User: The site on flagellar protein FlbD, from an Armatimonadota bacterium, mixes acidic and basic side chains with a polar loop and exposed hydrophobic groups. How can an antibody Fv suit such varied chemistry?

The target sequence: MIKLTLFNDADVIVNADLIEFVERTPDTLVSLTTGKKVMVKESVEDVINKVISYRRLVAKNHRLFGPRGKNYSKTSVRGFGTWT

The starting Fv: VH: QVQLVQSGAEVKKPGASVKVSCKASGYTFTDGTIHWVRQAPGQGLEWMGYIFPKFDYSNYHQNFKDRVTMTRDTSISTAYMELSRLRSDDTAVYYCARIEVGPGSNGAMDPWGQGTTVTVSS VL: DIVMSQSPSSLSASVGDRVTITCKSSQSLYLHFLRVNALAWYQQKPGKSPKLLIYWADKLESGVPDRFSGSGSGTDFTLTISSLQPEDFATYYCQQYYSKITFGQGTKLEIK

Folding the sequences together gives this model.
């Protein structure tokens, strides 16, 4: 999720995984795979950098909490995903 | 065959308003933006702002924000620029120009309208 | 606003000459993710609308003679006419589209 700013200065939280196109109009138009489109104050470069930062954070958290970490911490009643 | 055709020349007195039209043809009007650029006699090009017809969204240069209004009528593929409280230094040729929006667009102004001469004199 | 400065303001040259016009921006126009510069060049003849020559700093618009070329990156850009023709008498403008829109002040090219 990334935070973007609408032209009325309202914040919007956008699911970065749904972004399809980011275009210059010369302002920034963000198009989602759902067909929804929003005009934002951030530059195209800023939006792209926010998506990259989000993806890096998600990848870092995956390594910390991924299956490799769970295999050795499950020896008792509770576990990370070993229960079905 | 993409064309922008503008309304004819205008003569105005100081304090009046002028509204210039820009009719688009040969492309889907909502797939681009219309920019307004003026040129005073013997001077360079001055960007005034633009409208994105798809959303009826406009953004104006700071120098014109309090006097300019950009509108459109998508049913006739026409953009409008209205400048109020005219002064003698608003005497210029006013151009409309398209920038395409979408994948593969180059971000440049093409085509330009033929220009509309606005003369502001007492 | 990104300031665009052209040099020279005017220029006299003869048919067949190689002509260069420079344009400097107050900040970089380079778009890292697209790997292009957001700069265009326009030609304007007296009494006519501007005509697009070059986009993305170095891409020739369709129908423009290949004696026109653009070069440069970042803040420094050049329009070159390799062999000046009589029909090239005009004013030339650079334009940035990195952030909003601004034009250079123009360069008037006069034929001797």

Reply: It has to cover nonpolar surface without stranding charges or hydrogen-bonding groups. All structures and outcomes here are computed, not measured. Each mutant is compared with the baseline, the best design so far, and numbering is sequential along each chain.

User: What does light L34E do?

Reply: Predicted binding is improved, and the mutant becomes the baseline. This CDR-L1 leucine only grazes target R24, whereas glutamate forms a salt bridge with it. That pairing probably outweighs the nearby negative charge of target E45 and some lost heavy-chain contact with target T25 and P26.

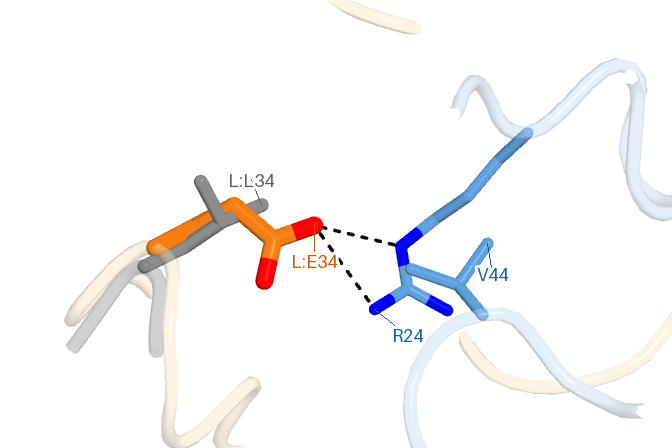
Light L34E is shown with target R24 and V44, with the old side chain gray, the new one orange and target residues blue. Dashes in these pictures mark polar contacts in a single prediction; the text counts only contacts that most of the models share.

User: And heavy K54D?

Reply: It outperforms the baseline in silico and is kept. The CDR-H2 lysine lies against target K37, putting two positive groups together. Aspartate turns that likely repulsion into a salt bridge.

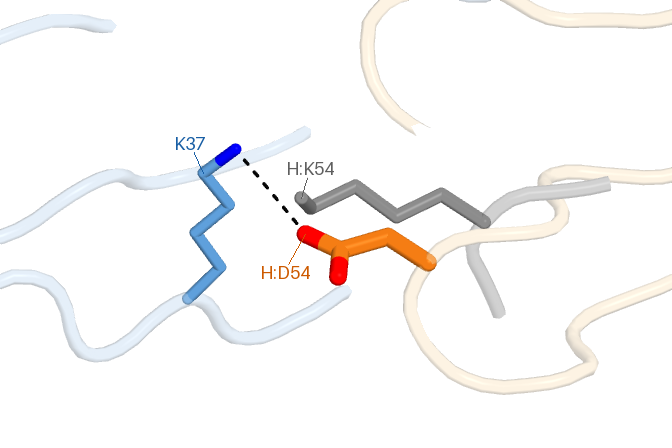
Heavy K54D is shown with target K37.

User: What about heavy Y50T + D54K?

Reply: Predicted binding is greatly reduced. In the baseline's CDR-H2, heavy Y50 rests on the target's T25, P26 and D27 loop and hydrogen-bonds to T25 and D27, while heavy D54 pairs with target K37. The mutant cannot be placed reliably, so its contacts are unknown. Losing the ring and reversing the charge may both contribute.

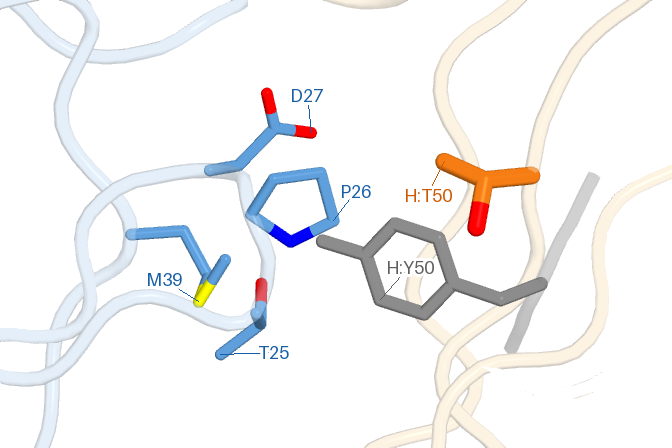
Heavy Y50T is shown with target T25, P26, D27 and M39.

User: How does heavy Y50M fare?

Reply: It underperforms in silico. Methionine still touches target T25 but gives up both hydrogen bonds and the packing against P26 and D27. Other binder residues gain contact with this loop, yet apparently cannot replace tyrosine's ring and hydroxyl.

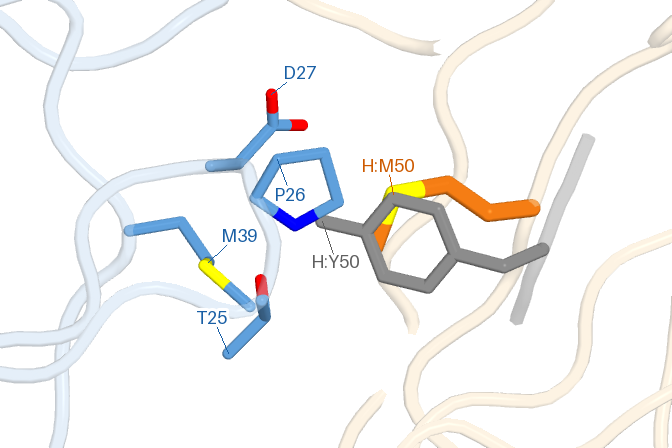
Heavy Y50M is shown with target T25, P26, D27 and M39.

User: What happens with heavy F52Y?

Reply: Predicted binding is essentially unchanged, so phenylalanine stays. Either ring at this CDR-H2 position sits against target L29 and M39. Tyrosine adds a hydrogen bond to target K37, which may only repay the cost of taking those groups away from water.

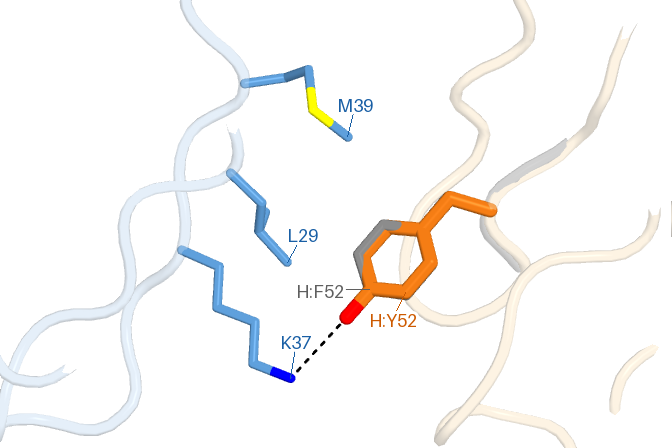
Heavy F52Y is shown with target L29, K37 and M39.

User: And heavy Y57H + light E34D?

Reply: The pair leaves predicted binding about unchanged and is not kept. Histidine in CDR-H2 preserves tyrosine's contacts with target F7 and M39 and its hydrogen bond to D27. The shorter light D34 still pairs with target R24, without sitting close to E45. Both may be conservative swaps, or their effects may cancel.

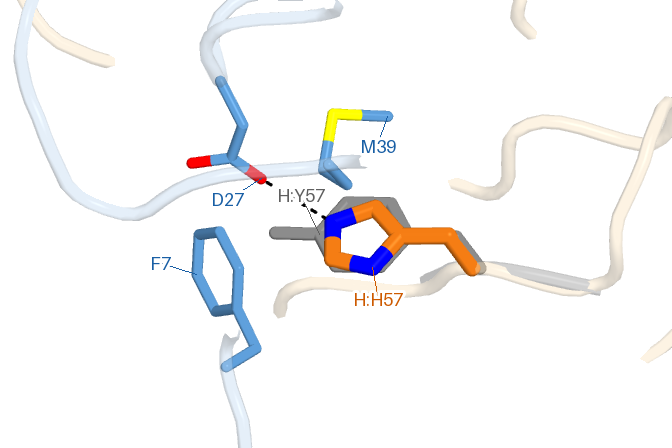
Heavy Y57H is shown with target F7, D27 and M39.

User: What about heavy Y57F + light Y98K?

Reply: This mutant outperforms the baseline in silico, and both mutations carry forward. Phenylalanine stays against target F7 and M39 but loses the hydrogen bond to D27, suggesting that bond is dispensable. In CDR-L3, light residue 98 only brushes target R24, whether tyrosine or lysine. The contacts do not explain the gain, and neither mutation can be credited alone.

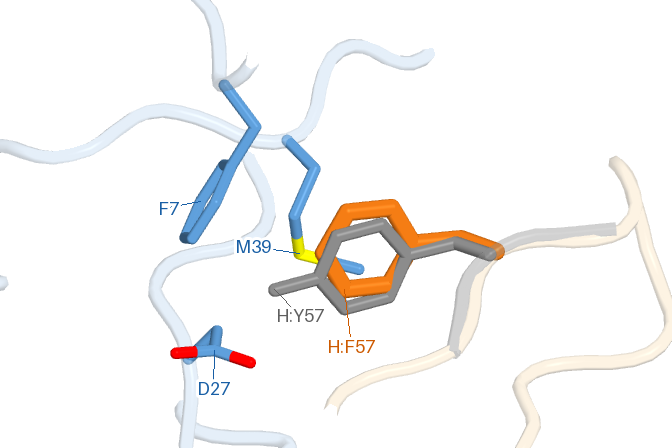
Heavy Y57F is shown with target F7, D27 and M39.

User: What does light H32P do?

Reply: Predicted binding is practically unchanged, and histidine remains. In the baseline this CDR-L1 residue has no lasting contact with the target. Proline leans on target E45, but a small nonpolar ring probably gains little from a charged neighbor.

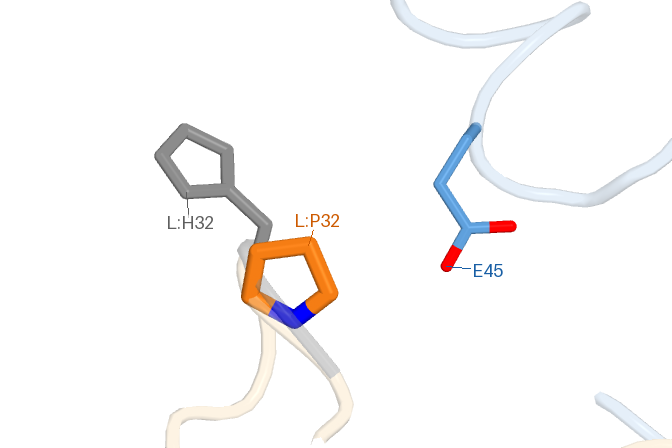
Light H32P is shown with target E45.

User: And next door, light F33K?

Reply: Predicted binding is reduced. Phenylalanine lies across target E45, I48 and I52, along a helix. Lysine keeps the first two contacts and hydrogen-bonds to target N49, but loses I52. A flexible charged chain seems a poorer cover for the isoleucines than a broad ring.

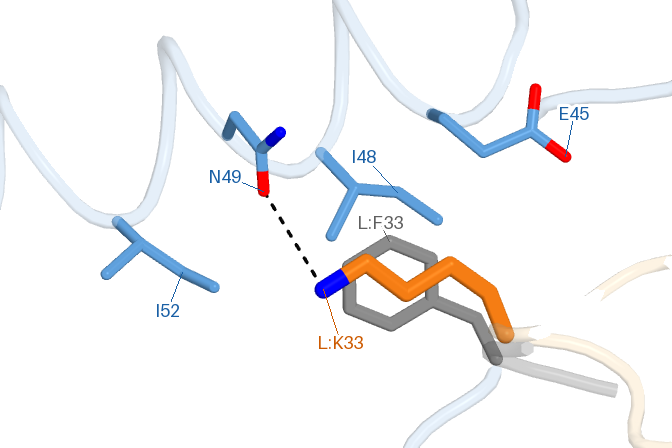
Light F33K is shown with target E45, I48, N49 and I52.

User: How does heavy G107H compare?

Reply: It is about level in silico, so the baseline stands. The CDR-H3 glycine makes no consistent target contact, and histidine only just reaches target R24. The added bulk appears tolerated but has little to engage.

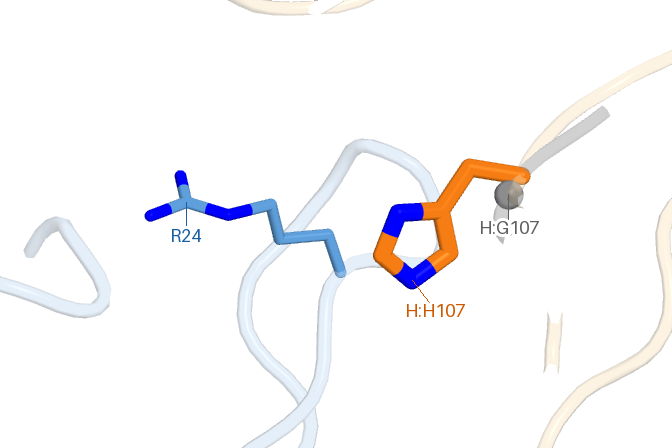
Heavy G107H is shown with target R24.

User: What about heavy T33F?

Reply: The mutant underperforms in silico. Threonine in CDR-H1 touches target T25, and phenylalanine extends to L29 and M39 as well. However, heavy Y50 loses its hydrogen bond and packing with target T25, so the larger ring probably disturbs a more valuable interaction.

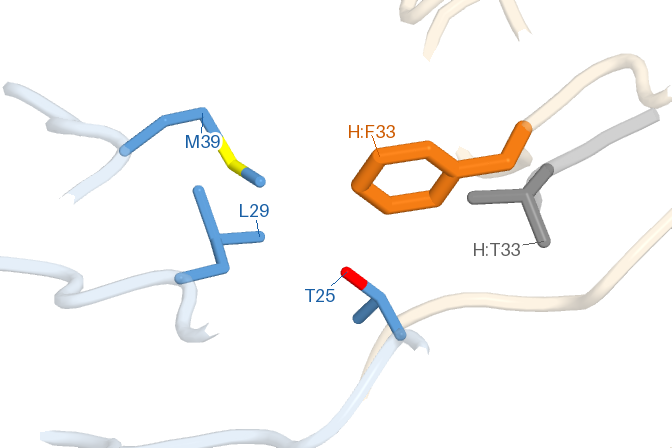
Heavy T33F is shown with target T25, L29 and M39.

User: And heavy G102S?

Reply: With predicted binding roughly unchanged, glycine stays. This CDR-H3 position hydrogen-bonds to target E23 through its backbone, which serine also does. Neighboring heavy V101 gains contact with target E23 and T25, to no evident benefit.

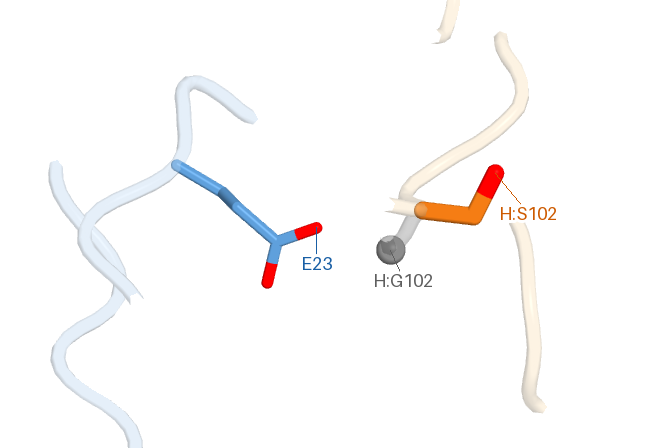
Heavy G102S is shown with target E23.

User: What happens with heavy F55I?

Reply: Predicted binding is improved, making this the baseline. Phenylalanine in CDR-H2 rests against target L29 and M39, while isoleucine only skims L29, K37 and M39. A smaller hydrophobic group might fit more comfortably, but the contacts alone do not account for the result.

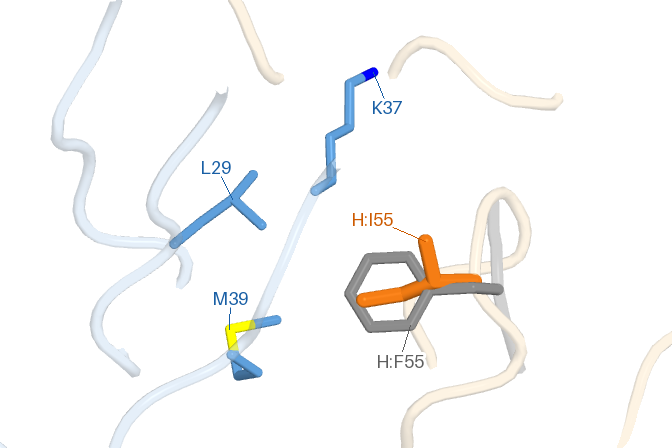
Heavy F55I is shown with target L29, K37 and M39.

User: How does heavy S105N fare?

Reply: It roughly ties the baseline in silico and is not adopted. Serine in CDR-H3 hardly meets target E23, whereas asparagine hydrogen-bonds to it and to the backbone of target R24. These bonds may simply replace ones made with water.

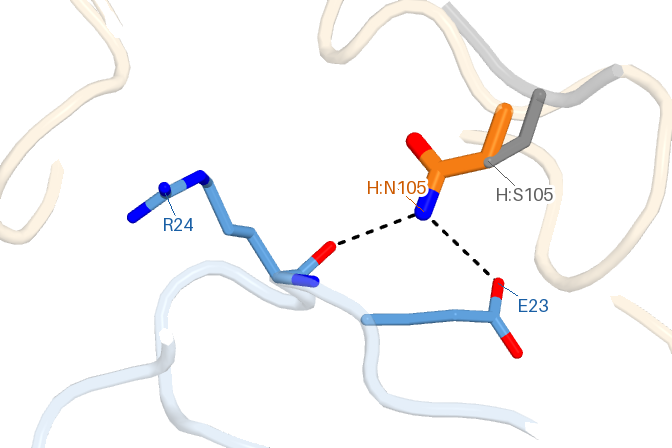
Heavy S105N is shown with target E23 and R24.

User: What about heavy F57R?

Reply: Predicted binding is sharply reduced. Arginine retains contact with target M39 but loses F7, and heavy Y50 lets go of target T25. No salt bridge to target D27 appears. A charged group seems ill suited to this nonpolar patch.

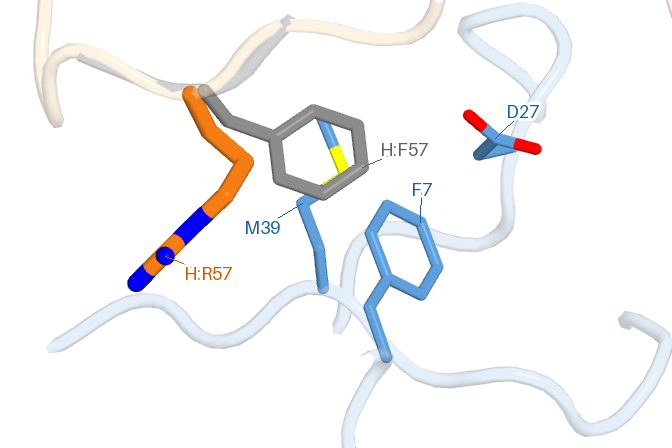
Heavy F57R is shown with target F7, D27 and M39.

User: And heavy F57L + V101I?

Reply: It underperforms by a wide margin in silico. Leucine still meets target F7 and M39, and isoleucine in CDR-H3 presses on target T25 and L29, which valine only grazes. Despite added contacts elsewhere, heavy Y50 again loses its hold on target T25. That shift may explain the loss, but either mutation could be responsible.

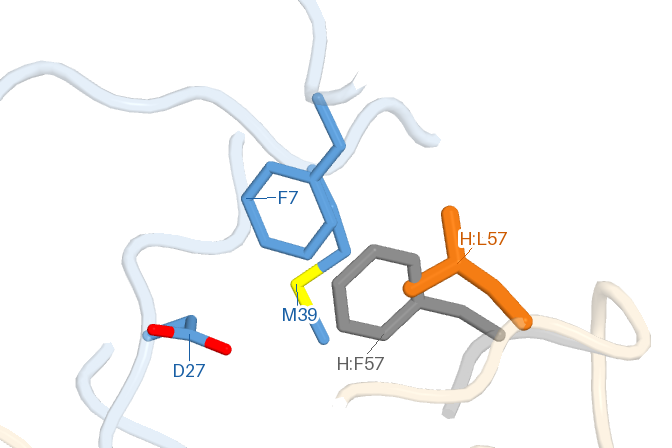
Heavy F57L is shown with target F7, D27 and M39.

User: Which design comes out best overall?

Reply: The one carrying heavy K54D + F55I + Y57F and light L34E + Y98K. Its predicted binding is greatly improved over the start, and its interface is modelled with confidence.

Its sequence: VH: QVQLVQSGAEVKKPGASVKVSCKASGYTFTDGTIHWVRQAPGQGLEWMGYIFPDIDFSNYHQNFKDRVTMTRDTSISTAYMELSRLRSDDTAVYYCARIEVGPGSNGAMDPWGQGTTVTVSS VL: DIVMSQSPSSLSASVGDRVTITCKSSQSLYLHFERVNALAWYQQKPGKSPKLLIYWADKLESGVPDRFSGSGSGTDFTLTISSLQPEDFATYYCQQYKSKITFGQGTKLEIK

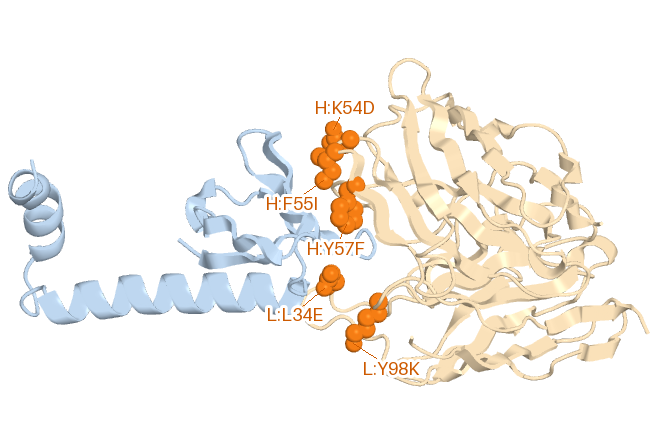
The whole final complex is shown with the target pale blue, the binder pale orange and side chains that differ from the start as orange spheres.

User: So what does this target want from a binder?

Reply: The predictions favor acidic side chains opposite its basic ones: heavy D54 facing target K37, and light E34 facing target R24. They favor tyrosine at heavy 50, covering the target loop from T25 to D27 and hydrogen-bonding to it, with a small neighbor such as threonine at heavy 33.

On the nonpolar patches they favor rings: heavy F57 on target F7 and M39, heavy F52 on target L29 and M39, and light F33 on target I48. At heavy 55, isoleucine is preferred to phenylalanine.

They argue against positive charge at heavy 54, heavy 57 or light 33, and against mutations that pull heavy Y50 away from target T25. Extra hydrogen bonds from heavy 52 or 105 bring no clear predicted gain, so matching charges and preserving the fit around the loop appear to matter more than adding contacts.